# Designing a minibinder against a HAD superfamily Cof-like phosphohydrolase

The target phosphohydrolase: MVRAFHLAFGLDARSTPTEVPPALAAHRGELLAEEAAEVAEVSVGGPLDRLAHELADVVYVAYGTALVHGIDLDAVIAEVHRSNMTKLGPDGRVSRRADGKVLKGDHYEAPDVSGVLRRQGWTPPTAGTATTPGA

The starting binder, 85 residues long: GETDEERFARQARVLAGVFAPKRLRRLRRAVEKVKEASRIEDGEARERAFAPLKRRSGRFRRAFPGYESAEADRLFAEFDRVAAQ

Computed backbone of the complex, before any changes:
Amino acid sequence: MVRAFHLAFGLDARSTPTEVPPALAAHRGELLAEEAAEVAEVSVGGPLDRLAHELADVVYVAYGTALVHGIDLDAVIAEVHRSNMTKLGPDGRVSRRADGKVLKGDHYEAPDVSGVLRRQGWTPPTAGTATTPGA
Amino acid sequence: GETDEERFARQARVLAGVFAPKRLRRLRRAVEKVKEASRIEDGEARERAFAPLKRRSGRFRRAFPGYESAEADRLFAEFDRVAAQ
């Protein structure tokens, strides 16, 4: 869906996780922040169809940012979901404090997003690497 | 080949065009809000009302830096003129 839009309009749609130029990265962040601000503006009292539209635009822009960076975002979301579900105890129940706050169970596993990206072909920057002159 | 700066500018123009109807509607609303705020008689209260509107306007410009539209240009100029009062 979003990939087809990027291809049709000549927007970046990379296949392997990669760093992008800072100006492009900053632009994607400002675009997402603007759509999120619209959701906040219409969350109370806005017509439901406007809320649904603005929510869809947040998701659309987020997937677009993933494509610009070559991230398979569905795989990252699956790992985050897996991690969140490990907050349940072995009996499938959440642990709670007296105030109702959900506690991490003994079996909690933090999400391994770096591992997901490496399986997609990500080569993390080497620590201490100087900027190589290219021009 | 396309430089990084050229790639950024091209993609910013595409996204500005795709979002243009929503962007223009939002910008018109921003101009109306700053005009309403400009009618506040107390100078400190007026400046407090301008601040969030200016922050939002700044984000609009960063989100759509490569879009060139006569209507958008007029709306930004009108916003800036009113906010400077």

The target site has a largely nonpolar patch around Phe5, Phe9, Leu11, Leu24 and Leu31, bordered by Asp12 and His27. Beside it runs an acidic ridge that includes target Glu30, Glu34, Glu35, Glu38 and Glu41. The binder's first helix spans both regions, and its second lies along the ridge.

Every structure and binding effect described here is predicted by computation, not measured. Each design adds substitutions to the incumbent, the best binder so far, and is compared with it.

## The ridge and the His27 border

What happens when binder Phe8 goes to Met and Arg56 to Lys? Phe8 rests against target Ala23 and His27, while Arg56 forms salt bridges with target Glu34, Glu38 and Glu41. The prediction puts the design level with the incumbent, which stays. Met8 lies against target Ala23 and Leu24, and Lys56 bridges only to target Glu41. A new pairing of binder Arg23 with target Glu34 may offset the losses.

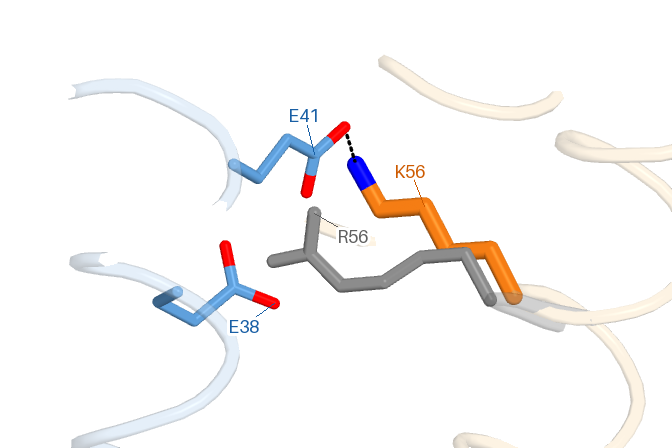
Binder Arg56 to Lys near target Glu38 and Glu41, with the old binder laid onto the new pose, the old side chain gray, the new one orange and target residues blue. Dashes in these pictures mark polar contacts in a single prediction; only those that persist from model to model count as bonds in the text.

How does the binder fare with Val14 to Ile, Phe60 to Leu and Ala63 to Leu? Val14 touches target Phe9 and Leu11, Phe60 meets target Glu34, and Ala63 touches target Glu30 while its backbone hydrogen-bonds to His27. This design comes out ahead in the prediction and becomes the incumbent. Ile14 and Leu60 keep the same partners, while Leu63 loses the hydrogen bond but spreads across target Glu30, Leu31 and Glu34. Fuller packing may help, though no substitution can be credited alone.

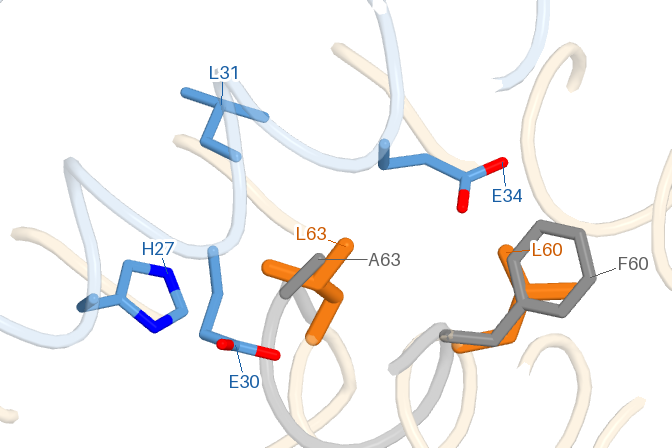
Binder Ala63 to Leu and Phe60 to Leu, with target His27, Glu30, Leu31 and Glu34.

What about binder Ala12 to Arg, where the alanine now touches target His27? The predicted result is a tie, so alanine stays. Arginine meets the same histidine and finds no acidic partner, which may explain why its charge adds little.

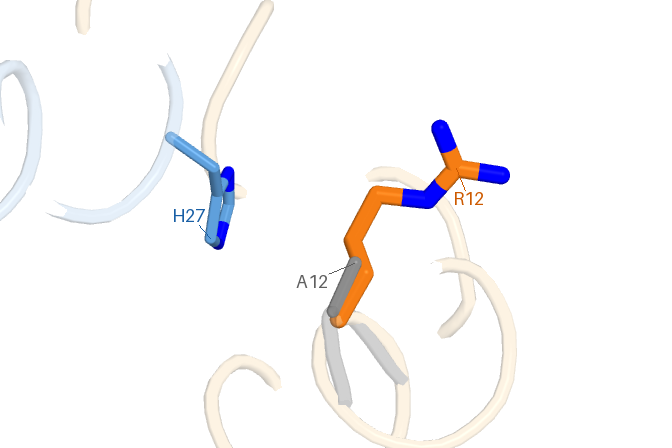
Binder Ala12 to Arg beside target His27.

## Around target Leu31 and Leu24

What follows from changing binder Arg23 to Glu, at a first-helix position that only grazes target Leu31? The design falls behind in the prediction and is dropped. Its placement on the target is too uncertain to read contacts from, but repulsion from the acidic ridge is a plausible cause.

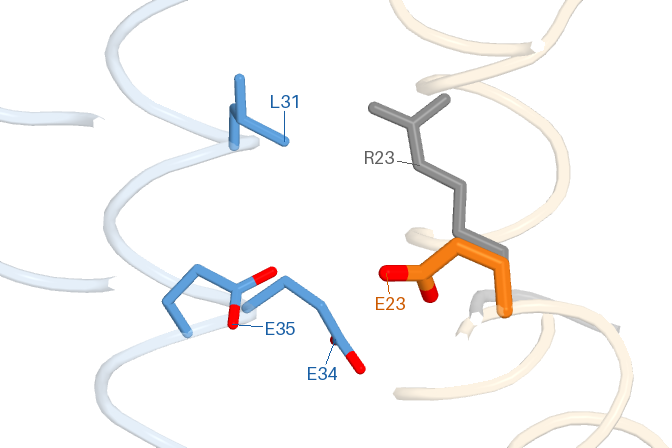
Binder Arg23 to Glu, with target Leu31, Glu34 and Glu35.

And binder Arg23 to Trp together with Glu68 to Asp? Arg23 skims target Leu31, while Glu68 sits in a loop without a stable target partner. The pair comes out ahead in the prediction and is carried forward. Trp23 settles against target Leu31, and Asp68 still has no lasting contact. The aromatic ring is the likelier contributor, although it is not tested alone.

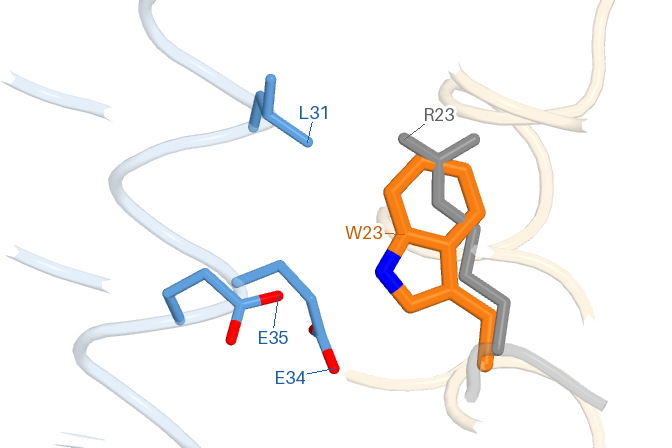
Binder Arg23 to Trp, with target Leu31, Glu34 and Glu35.

What does binder Phe8 to Ala do? In this incumbent the ring lies against target Ala23, Leu24 and His27. The prediction places alanine ahead, and it is kept. Ala8 retains target Ala23 and Leu24, and binder Leu15 gains target Phe5. Less bulk may let the first helix sit more comfortably.

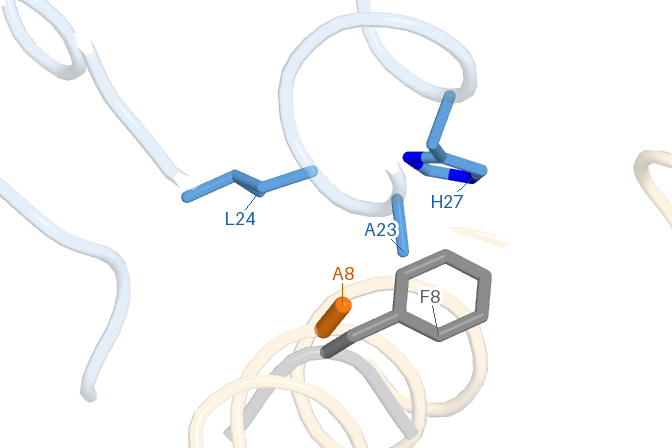
Binder Phe8 to Ala beside target Ala23, Leu24 and His27.

How do binder Phe19 to Met and Arg59 to Lys fare together? Phe19 contacts target Leu31, while Arg59 lies across target Glu30, Ala33 and Glu34, forming a salt bridge with the last. The design lands far behind in the prediction and is discarded. Met19 still meets target Leu31, but Lys59 loses the bridge and hardly reaches the ridge. That points toward the lysine, without clearing the methionine.

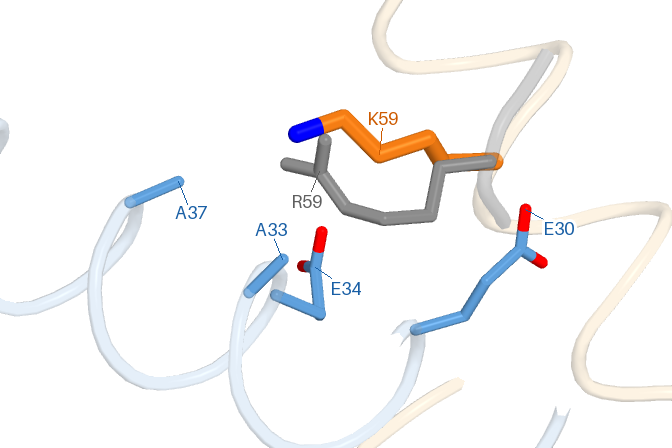
Binder Arg59 to Lys, with target Glu30, Ala33, Glu34 and Ala37.

What if binder Phe19, resting on target Leu31, goes to Asn? This substitution moves ahead in the prediction and joins the incumbent. Asn19 only brushes the leucine, while binder Trp23 gains contact with target Glu34 and binder Arg56 bridges to target Glu41. The local contact does not explain the gain, which may come from these adjustments elsewhere.

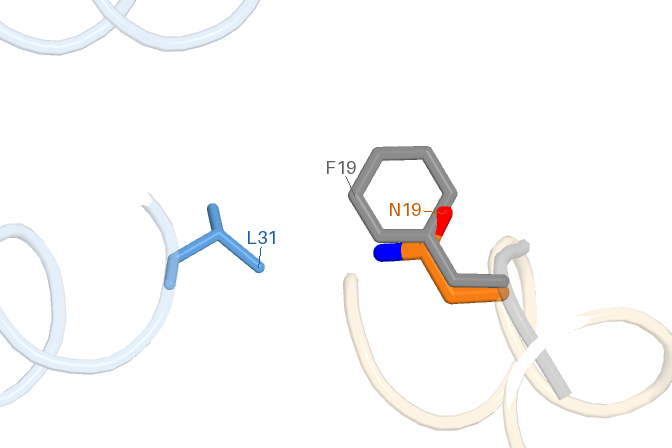
Binder Phe19 to Asn beside target Leu31.

## Across the patch and the ridge

Where does binder Ile14 to Tyr lead? Isoleucine sits against target Phe9 and Leu11. Tyrosine comes out behind in the prediction, so isoleucine stays. The ring keeps target Phe9 but loses Leu11, suggesting that a compact side chain fits better here.

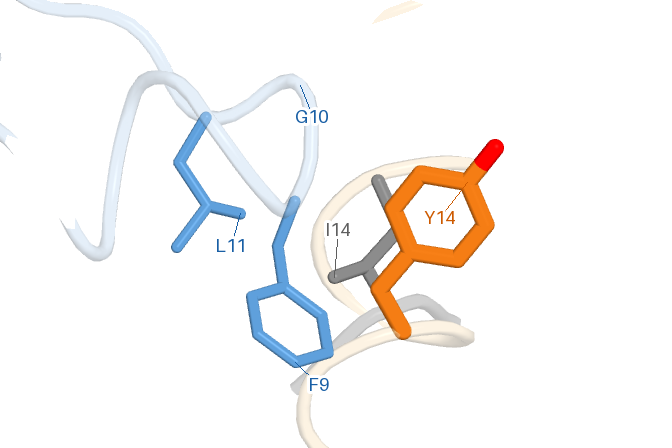
Binder Ile14 to Tyr, with target Phe9, Gly10 and Leu11.

What comes of Arg56 to Val, Leu60 to Asn and Leu63 to Arg in the binder's second helix? Arg56 pairs with target Glu34, Glu38 and Glu41; both leucines touch target Glu34, and Leu63 also covers target Glu30 and Leu31. The prediction leaves this design far behind, and the incumbent stands. Val56 and Asn60 make no lasting contact, while Arg63 bridges to target Glu34 but gives up Glu30 and Leu31. The new bridge apparently cannot replace the lost packing and charge pairing.

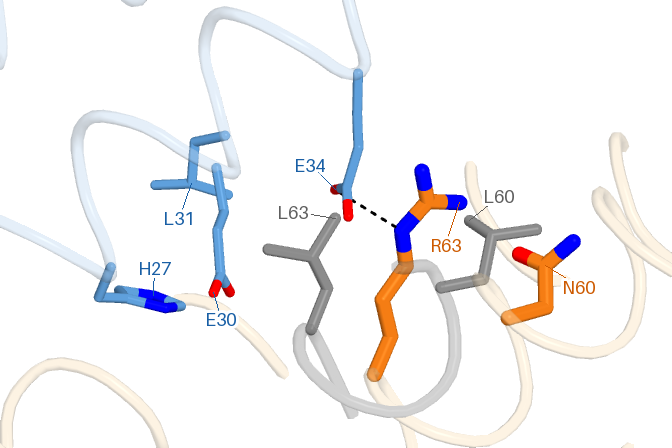
Binder Leu63 to Arg and Leu60 to Asn, with target His27, Glu30, Leu31 and Glu34.

How about binder Leu15 to Phe with Leu63 to His? Leu15 touches target Leu11, and Leu63 spans target Glu30, Leu31 and Glu34. The pair finishes far behind in the prediction and is set aside. Yet Phe15 adds target Phe5, His27 and Leu31, while His63 keeps the leucine's partners and hydrogen-bonds to the backbone of target Glu30. These richer contacts do not explain the result.

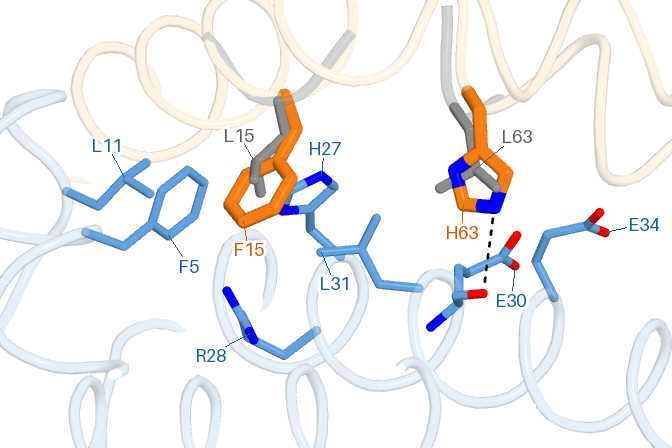
Binder Leu15 to Phe and Leu63 to His, with target Phe5, Leu11, His27, Glu30, Leu31 and Glu34.

What is the effect of binder Gln11 to Met with Arg56 to Lys? Gln11 touches target Leu11 and hydrogen-bonds to the side chain and backbone of target Asp12, while Arg56 pairs with the ridge. The design comes out behind in the prediction and is not kept. Met11 meets target Gly10, Leu11 and Leu24 without those hydrogen bonds, and Lys56 loses target Glu41. Since Lys56 also appears in an earlier level design, the missing hydrogen bonds are the likelier cause.

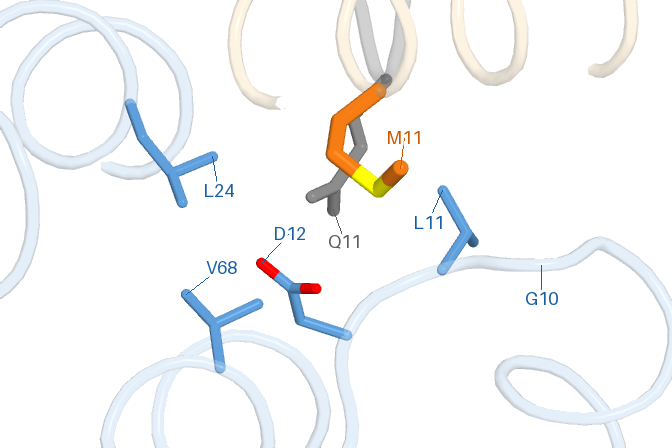
Binder Gln11 to Met, with target Gly10, Leu11, Asp12 and Leu24.

What happens with binder Leu15 to Lys, Arg29 to Phe and Leu60 to Lys? Leu15 touches target Leu11, Arg29 bridges to target Glu38 and touches Glu41, and Leu60 meets target Glu34. In the prediction this design drops far behind, leaving the incumbent in place. No reliable binding arrangement emerges. Putting a charge into the nonpolar patch and removing a salt bridge could both contribute.

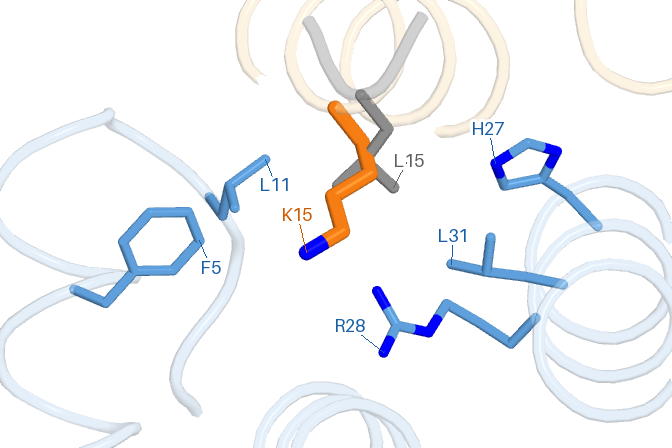
Binder Leu15 to Lys, with target Phe5, Leu11, His27, Arg28 and Leu31.

What about binder Arg29 to Leu alone? The arginine engages target Glu38 and Glu41 but also lies near the like charge of target Arg50. Leucine ends up behind in the prediction, so arginine remains. Leu29 finds no stable partner, suggesting that arginine's attraction to the glutamates outweighs the nearby repulsion.

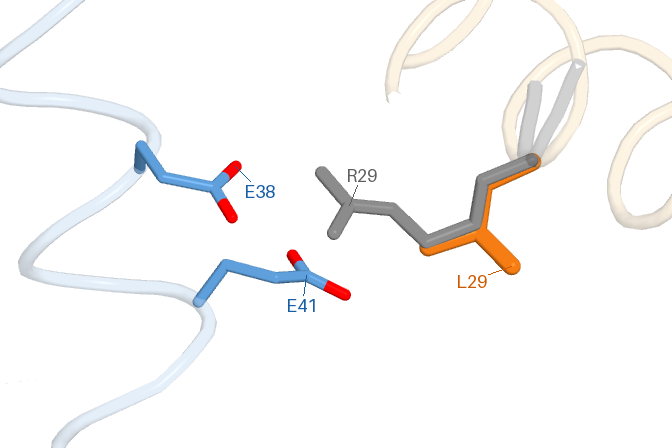
Binder Arg29 to Leu beside target Glu38 and Glu41.

## Along the binder's first helix

How do binder Arg7 to Ser, Ala8 to Val and Ile14 to Thr combine? Arg7 bridges to target Asp12 near target Arg14, Ala8 touches target Ala23 and Leu24, and Ile14 meets target Phe9 and Leu11. The design draws level in the prediction and is not adopted. Ser7 scarcely reaches the aspartate, while Val8 and Thr14 preserve their positions' contacts. Losing an attraction and a repulsion together may roughly cancel.

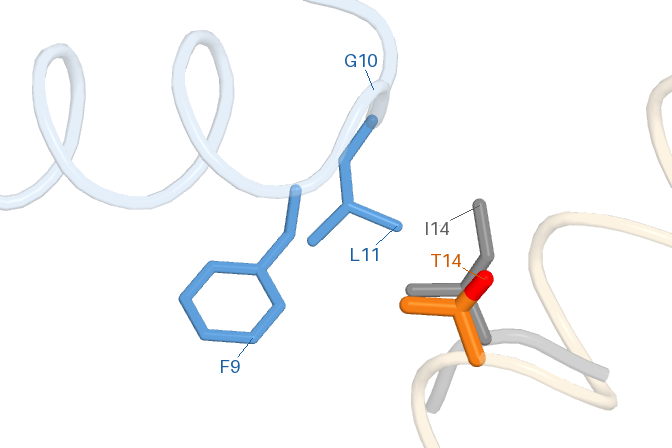
Binder Ile14 to Thr, with target Phe9, Gly10 and Leu11.

What does binder Ala8 to Val do alongside Trp23 to Tyr? Ala8 rests on target Ala23 and Leu24, and Trp23 on target Leu31 and Glu34. This design comes out ahead in the prediction and becomes the incumbent. Val8 keeps the same partners, Tyr23 lightly touches target Leu31, Glu34 and Glu35, and binder Leu15 regains target Phe5. A subtly better fit is possible, but the contacts single out neither substitution.

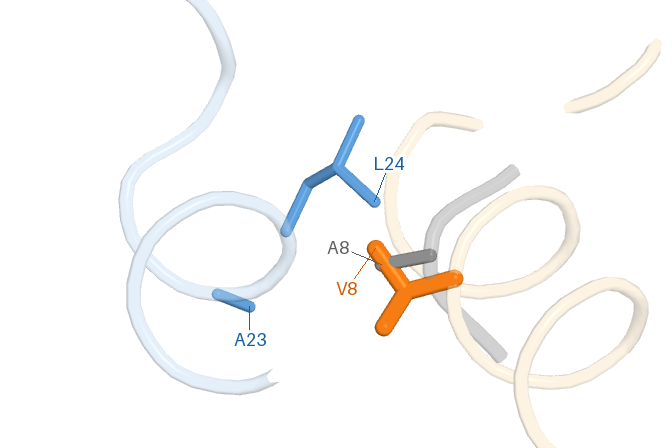
Binder Ala8 to Val beside target Ala23 and Leu24.

## The whole interface

This incumbent is the best design overall, far ahead of the start in the prediction and with a confidently modelled interface. It differs from the start by Val8, Ile14, Asn19, Tyr23, Leu60, Leu63 and Asp68.

Its sequence: GETDEERVARQARILAGVNAPKYLRRLRRAVEKVKEASRIEDGEARERAFAPLKRRSGRLRRLFPGYDSAEADRLFAEFDRVAAQ

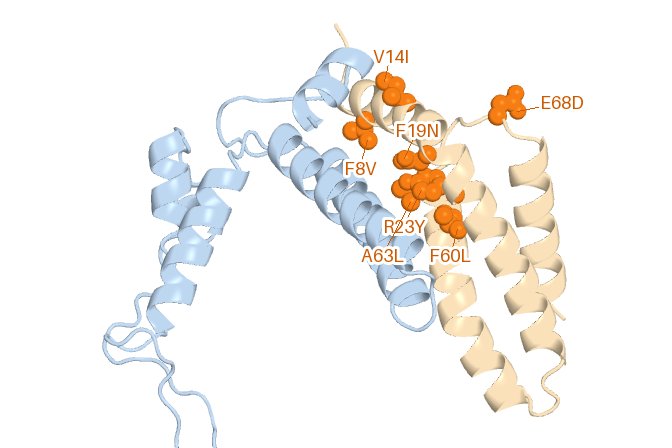
The final complex, with the target pale blue, the binder pale orange and side chains that differ from the start as orange spheres.

Against the acidic ridge, the predictions favor long, positively charged side chains, particularly binder Arg29, Arg56 and Arg59. Binder Lys22, Arg26, Lys33 and Arg62 also form salt bridges, though they are never varied. Leucines at binder positions 60 and 63 supply packing beside these charges.

Over the nonpolar patch, the favored binder uses aliphatic Ile14, Leu15 and Val18, with Gln11 hydrogen-bonding to target Asp12. The predictions also prefer a small side chain at binder position 8, asparagine over phenylalanine at 19, and designs with an aromatic ring at 23.

They disfavor glutamate at binder position 23, tyrosine at 14 and leucine at 29. Combined substitutions add more tentative warnings against giving up Gln11 or Arg59, or replacing Leu15 or Leu63 with aromatic or charged residues.